Edits to an antibody Fv modelled against a response regulator receiver protein

A lysine standing on a helix among hydrophobic side chains was the most distinctive residue of the target site, on a response regulator receiver protein from Catenovulum agarivorans. All structures and binding effects here were computed, and experiments might show otherwise.

Target sequence: MNILLVDDNASVRGVLAQALETHGYQVTTADNGLAGLNAAKNGCYDFIVTDYKMPIIDGVKLIENITTDLKFPKSKVLLLTTEVSDKAKFIFEKLKINWLAKPVEAAQLLKQLPQVPTPQIA

Starting Fv: VH: QVQLVESGGGVVQPGRSLRLSCAASGFTLEYDDMHWVRQAPGKGLEWVAIIYPFGFPKYYADSVKGRFTISRDNSKNTLHLQMNSLRAEDTAIYYCARNLFDPPFEDDDEDDTVWGQGTTVTVSS VL: QSVLTQPPSVSEAPRQRVTISCSGSSSILGSNNVNWYQQFPGKAPKLLIYYDELRQSGVSDRFSGSKSGTSASLAISGLQSEDEAYYYCAAGDRSRHRVVFGGGTKLTVL

Residues were numbered sequentially along each chain. That lysine, target Lys94, and its neighbours Phe90, Ile91 and Leu95 faced the light-chain CDR-L2 loop, while target Leu34, Leu37 and Ile57 faced heavy-chain CDR-H2. Each variant was built on and compared with the baseline, the best design up to that point, initially the starting Fv.

The first variant combined heavy-chain F54L with light-chain N33R. Phe54 had rested on target Leu34, Leu37 and Ile57, and Asn33 on target Lys94. Predicted affinity decreased sharply. No reliable pose emerged, so neither edit could be singled out, although an arginine beside that lysine might have been repelled.

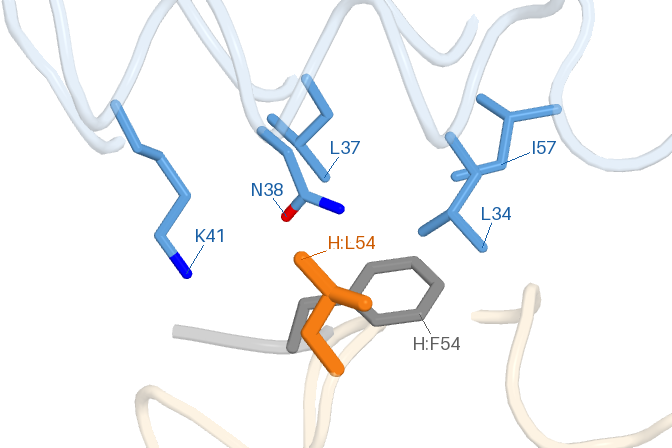
Heavy-chain F54L near target Leu34, Leu37 and Ile57, with the old side chain gray, the new one orange and target residues blue. Dashes in these pictures mark polar contacts in a single prediction; the text counts only contacts that most of the models share.

Heavy-chain D33S changed a residue without steady target contact, and light-chain R94W removed a salt bridge to target Glu64. This variant was expected to be a much weaker binder. Its placement was uncertain, but tryptophan could not have preserved the charge pair, one plausible cost.

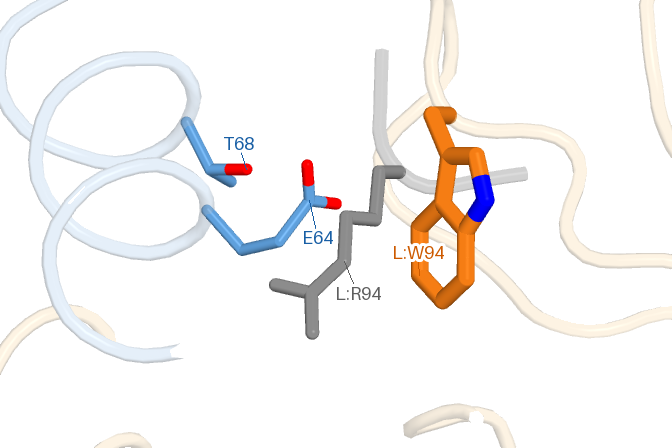
Light-chain R94W, laid onto the earlier design's pose, near target Glu64 and Thr68.

Heavy-chain P53I replaced a proline that only grazed target Asn65, while light-chain R94K changed the partner of target Glu64. Predicted affinity increased, and both edits entered the baseline. Ile53 packed against target Leu37, Lys61 and Asn65, and light-chain Lys94 kept the salt bridge while also lying against target Thr68. The pair probably helped by burying more surface without losing the charge.

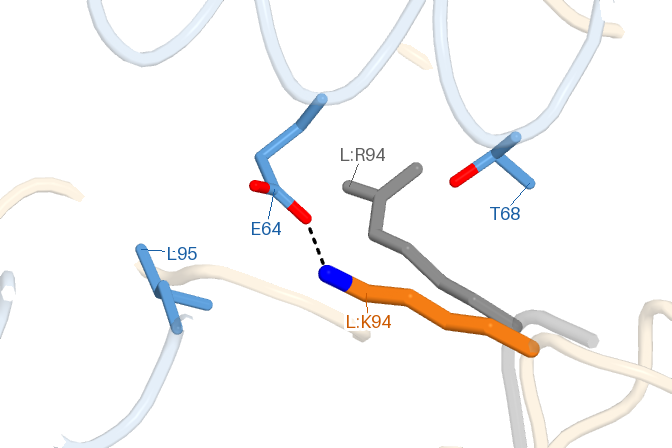
Light-chain R94K with target Glu64, Thr68 and Leu95.

Heavy-chain D102A removed an acid lying near the like-charged target Glu64, and light-chain H97Y replaced a histidine resting on target Thr68. The result was a poorer predicted binder. Ala102 made no steady contact, while Tyr97 hydrogen-bonded to target Lys71 and the Thr68 backbone. Those changes looked helpful, though light-chain Lys67 now approached target Lys94 and may have offset them.

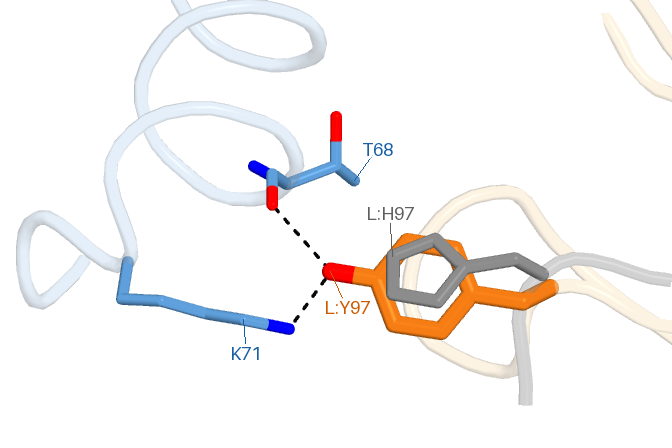
Light-chain H97Y with target Thr68 and Lys71.

Heavy-chain P57S altered a proline lying against target Asp69, and light-chain Y50V a framework tyrosine that brushed target Lys87. The combination was computed to be favorable and became the baseline. Ser57 hydrogen-bonded to Asp69, whereas Val50 had no lasting contact. A hydroxyl suits a carboxylate better than a proline ring does, which may explain the gain, though the edits were not tested separately.

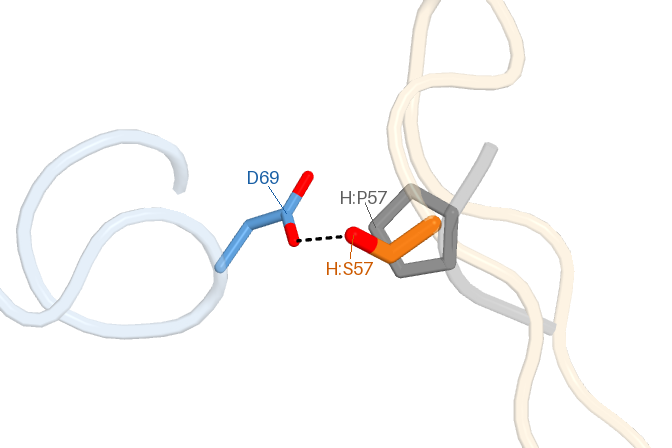
Heavy-chain P57S with target Asp69.

Heavy-chain S57K then changed that hydrogen-bond donor, alongside light-chain Y51D at a tyrosine covering target Ile91, Lys94 and Leu95. Predicted affinity fell steeply. The complex could not be modelled with confidence. Both new charges had potential partners, but aspartate was probably a poor cover for the two hydrophobic side chains.

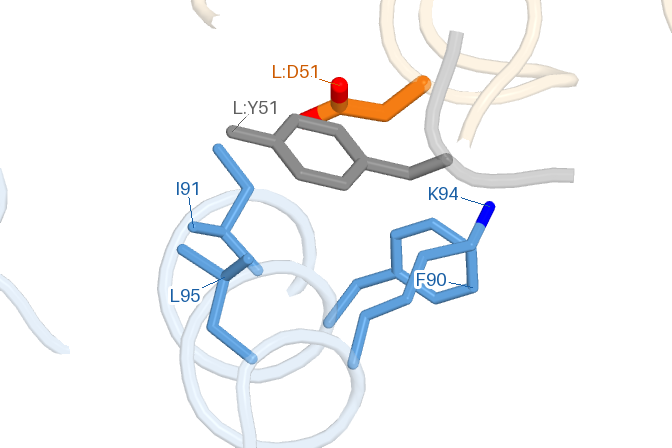
Light-chain Y51D with target Phe90, Ile91, Lys94 and Leu95.

Light-chain Y51V changed the same tyrosine, together with light-chain H97S at a histidine then skimming target Thr68, Asp69 and Lys71. A far weaker binder was predicted. Ser97 hydrogen-bonded to Lys71, but Val51 reached only target Lys94. Though hydrophobic, valine appeared too short to cover Ile91 and Leu95.

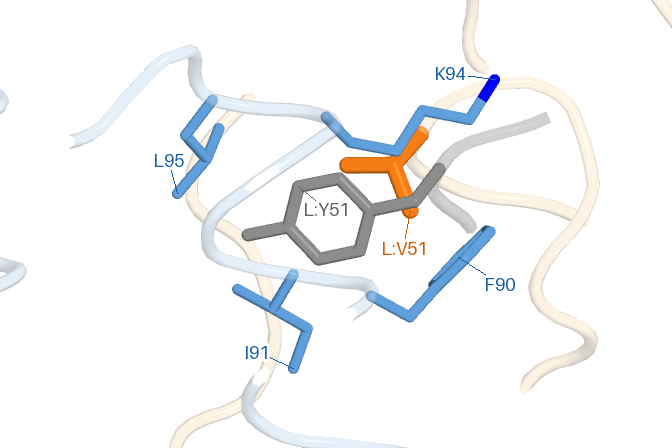
Light-chain Y51V with target Phe90, Ile91, Lys94 and Leu95.

Heavy-chain F105G removed a ring lying on target Lys87 and Ile91, and light-chain Y51K again replaced the tyrosine over Ile91, Lys94 and Leu95. The pair was computed to be strongly unfavorable. Lys51 reached all three residues, but Gly105 hardly met Ile91, and nearby light-chain packing on target Phe90 and Lys94 was lost. Losing two rings and placing a positive charge beside target Lys94 probably both hurt.

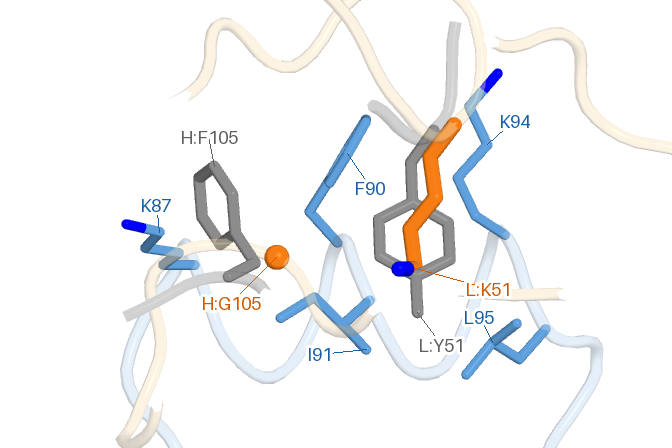
Light-chain Y51K and heavy-chain F105G with target Lys87, Phe90, Ile91, Lys94 and Leu95.

The same two rings, which shared target Ile91, were changed by heavy-chain F105D and light-chain Y51W. Predicted affinity decreased. Trp51 kept the tyrosine's contacts and added target Phe90, but Asp105 gave up its packing and lay near target Asp58. That repulsion could have masked any benefit of the larger ring.

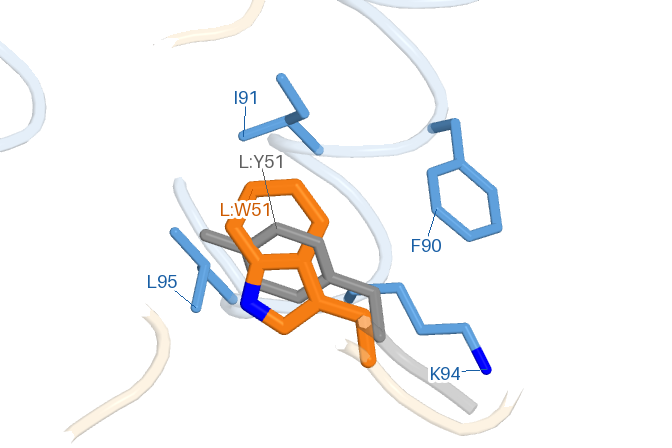
Light-chain Y51W with target Phe90, Ile91, Lys94 and Leu95.

Heavy-chain F56Y modified a ring in light contact with target Lys41 and Asp69, while heavy-chain S57G removed the hydroxyl bonded to Asp69. This variant was a poorer predicted binder. Tyr56 settled against Lys41, but Gly57 scarcely reached Asp69, suggesting that the added packing did not repay the lost hydrogen bond.

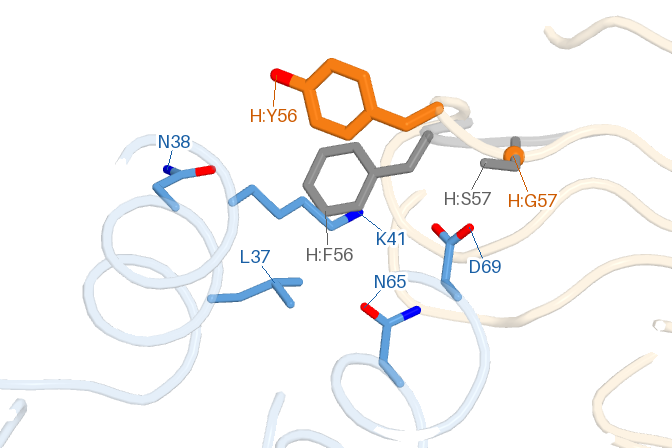
Heavy-chain F56Y and S57G with target Lys41, Asn65 and Asp69.

Heavy-chain D32H replaced the salt-bridge partner of target Lys61, and heavy-chain I53F enlarged the residue packed on target Leu37, Ile57, Lys61 and Asn65. The edits were computed to be unfavorable. Phe53 met the same four residues as neighbouring contacts shifted, while His32 only brushed Lys61. The missing salt bridge was a likely cause, though crowding by the ring remained possible.

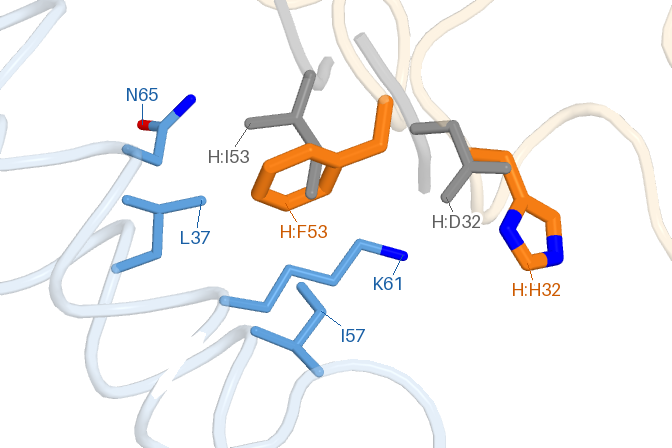
Heavy-chain I53F and D32H with target Leu37, Ile57, Lys61 and Asn65.

Heavy-chain F54Y added a hydroxyl to the ring on target Leu34 and Leu37, and light-chain S95T altered a serine at the fringe of target Lys71. Predicted affinity was essentially unchanged, and the baseline stood. Tyr54 kept both leucines and hydrogen-bonded to target Asn38, while Thr95 made no steady contact. The new bond may have done little more than replace bonds to water.

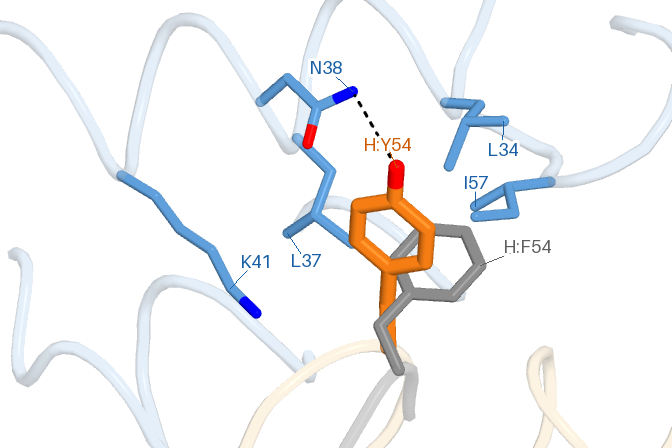
Heavy-chain F54Y with target Leu34, Leu37 and Asn38.

Heavy-chain F54M and S57I changed the ring on those leucines and the serine bonded to target Asp69. A weaker binder was expected. Met54 retained both leucine contacts, whereas Ile57 lay against Asp69 without a hydrogen bond. A nonpolar group beside the carboxylate seemed the likelier liability.

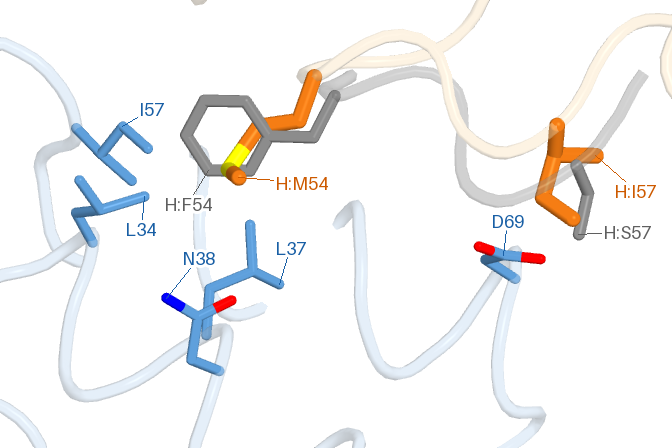
Heavy-chain F54M and S57I with target Leu34, Leu37 and Asp69.

Heavy-chain Y31D replaced a tyrosine that covered target Ile56 and Ile57 and made a backbone hydrogen bond to Lys61. Light-chain E53D shortened a glutamate that lay on target Phe90 and paired with Lys94. Predicted affinity declined. Asp31 kept only the backbone bond, and Asp53 barely reached either partner, so both side chains were probably too short.

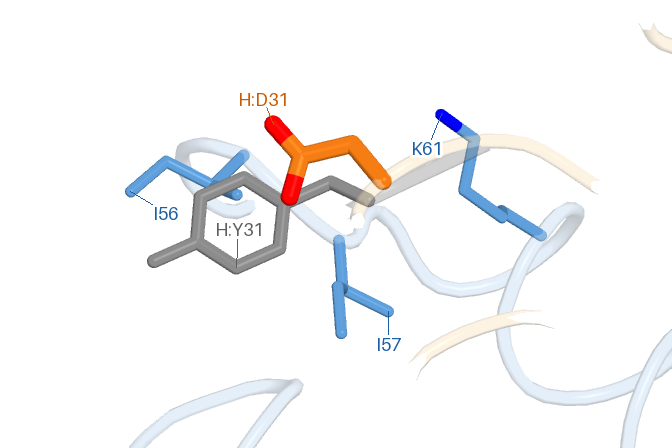
Heavy-chain Y31D with target Ile56, Ile57 and Lys61.

Heavy-chain Y52P removed a ring lying across target Thr68 and Asp69, and light-chain D52E lengthened an acid packed and paired with target Lys94. The variant was a much poorer predicted binder. Glu52 kept the salt bridge, but Pro52 only grazed Asp69. Hydrogen bonds from heavy-chain Ser57 and light-chain Asn33 also disappeared, suggesting that the loops had been disturbed.

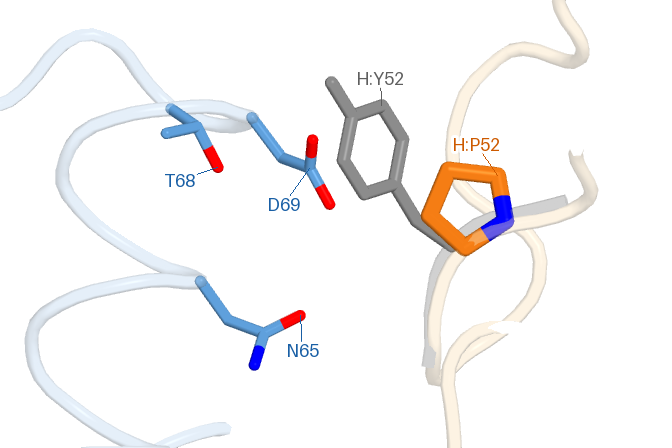
Heavy-chain Y52P with target Asn65, Thr68 and Asp69.

Heavy-chain Y52L changed the same ring over target Thr68 and Asp69, with heavy-chain D33V at a residue just touching target Asn65. These edits were computed to be unfavorable. Val33 remained marginal, Leu52 met only Asp69, and light-chain Lys94 lost its packing on Thr68. Leucine may have lacked the breadth to span both residues.

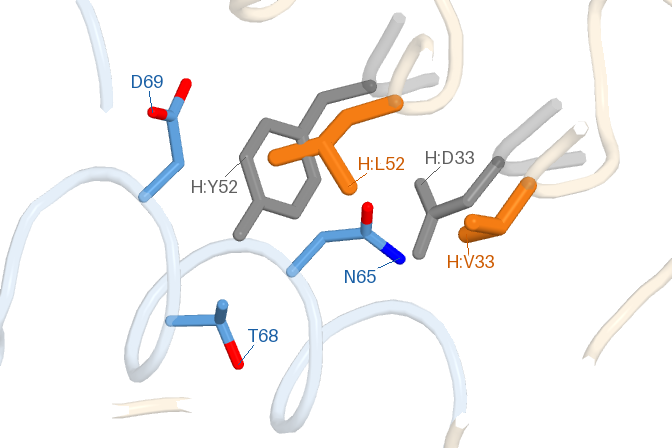
Heavy-chain Y52L and D33V with target Asn65, Thr68 and Asp69.

Heavy-chain F54L was tried again at target Leu34 and Leu37, now with heavy-chain F105Y at the ring on target Lys87 and Ile91. Predicted affinity increased, and both edits were kept. Leu54 packed on both leucines and Tyr105 on Lys87 alone, contacts that did not account for the gain. The earlier loss with F54L may therefore have reflected light-chain N33R or the different baseline.

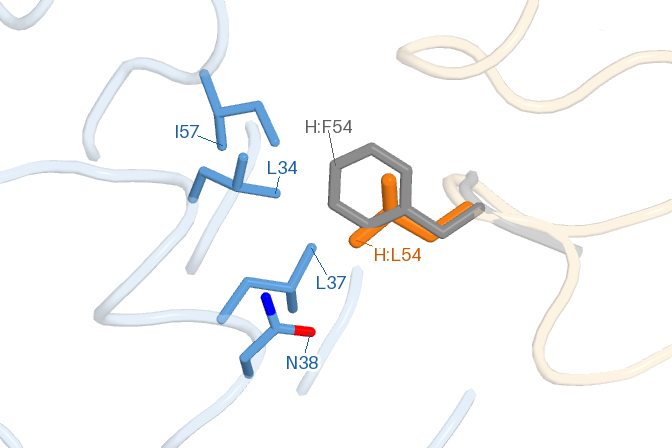
Heavy-chain F54L with target Leu34, Leu37, Asn38 and Ile57.

This variant was the best overall, with a confidently modelled interface and much higher predicted affinity than the starting Fv. It carried heavy-chain P53I, F54L, P57S and F105Y and light-chain Y50V and R94K.

Final Fv: VH: QVQLVESGGGVVQPGRSLRLSCAASGFTLEYDDMHWVRQAPGKGLEWVAIIYILGFSKYYADSVKGRFTISRDNSKNTLHLQMNSLRAEDTAIYYCARNLFDPPYEDDDEDDTVWGQGTTVTVSS VL: QSVLTQPPSVSEAPRQRVTISCSGSSSILGSNNVNWYQQFPGKAPKLLIVYDELRQSGVSDRFSGSKSGTSASLAISGLQSEDEAYYYCAAGDKSRHRVVFGGGTKLTVL

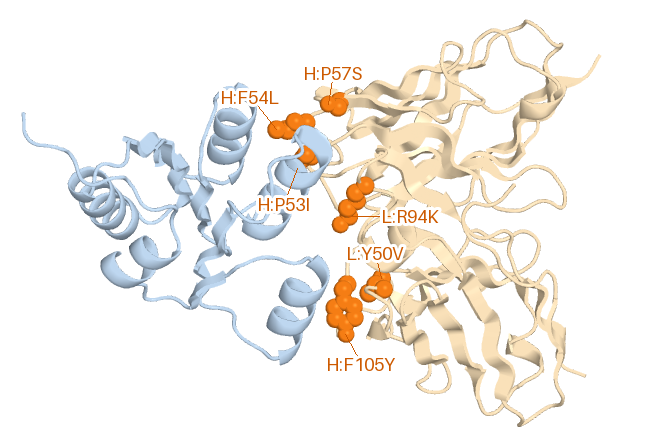
The final complex, with the target pale blue, the binder pale orange and side chains that differ from the start as orange spheres.

Within the limits of paired edits, the predictions favored covering the target's hydrophobic patches while satisfying the polar residues around them. Around target Leu34, Leu37, Ile56 and Ile57, they favored heavy-chain Tyr31, Ile53 and a sizeable nonpolar residue at position 54. They also favored broad rings at light-chain 51 over target Ile91 and Leu95, at heavy-chain 52 over target Thr68 and Asp69, and at heavy-chain 105 against target Lys87.

The preferred polar partners were heavy-chain Asp32 for target Lys61, heavy-chain Ser57 for target Asp69, light-chain Lys94 for target Glu64, and light-chain Asp52 and Glu53 for target Lys94. The predictions argued against small or charged replacements for the rings at heavy-chain 31, 52 and 105 and light-chain 51, against breaking these polar pairs, and against placing new positive charge beside target Lys94.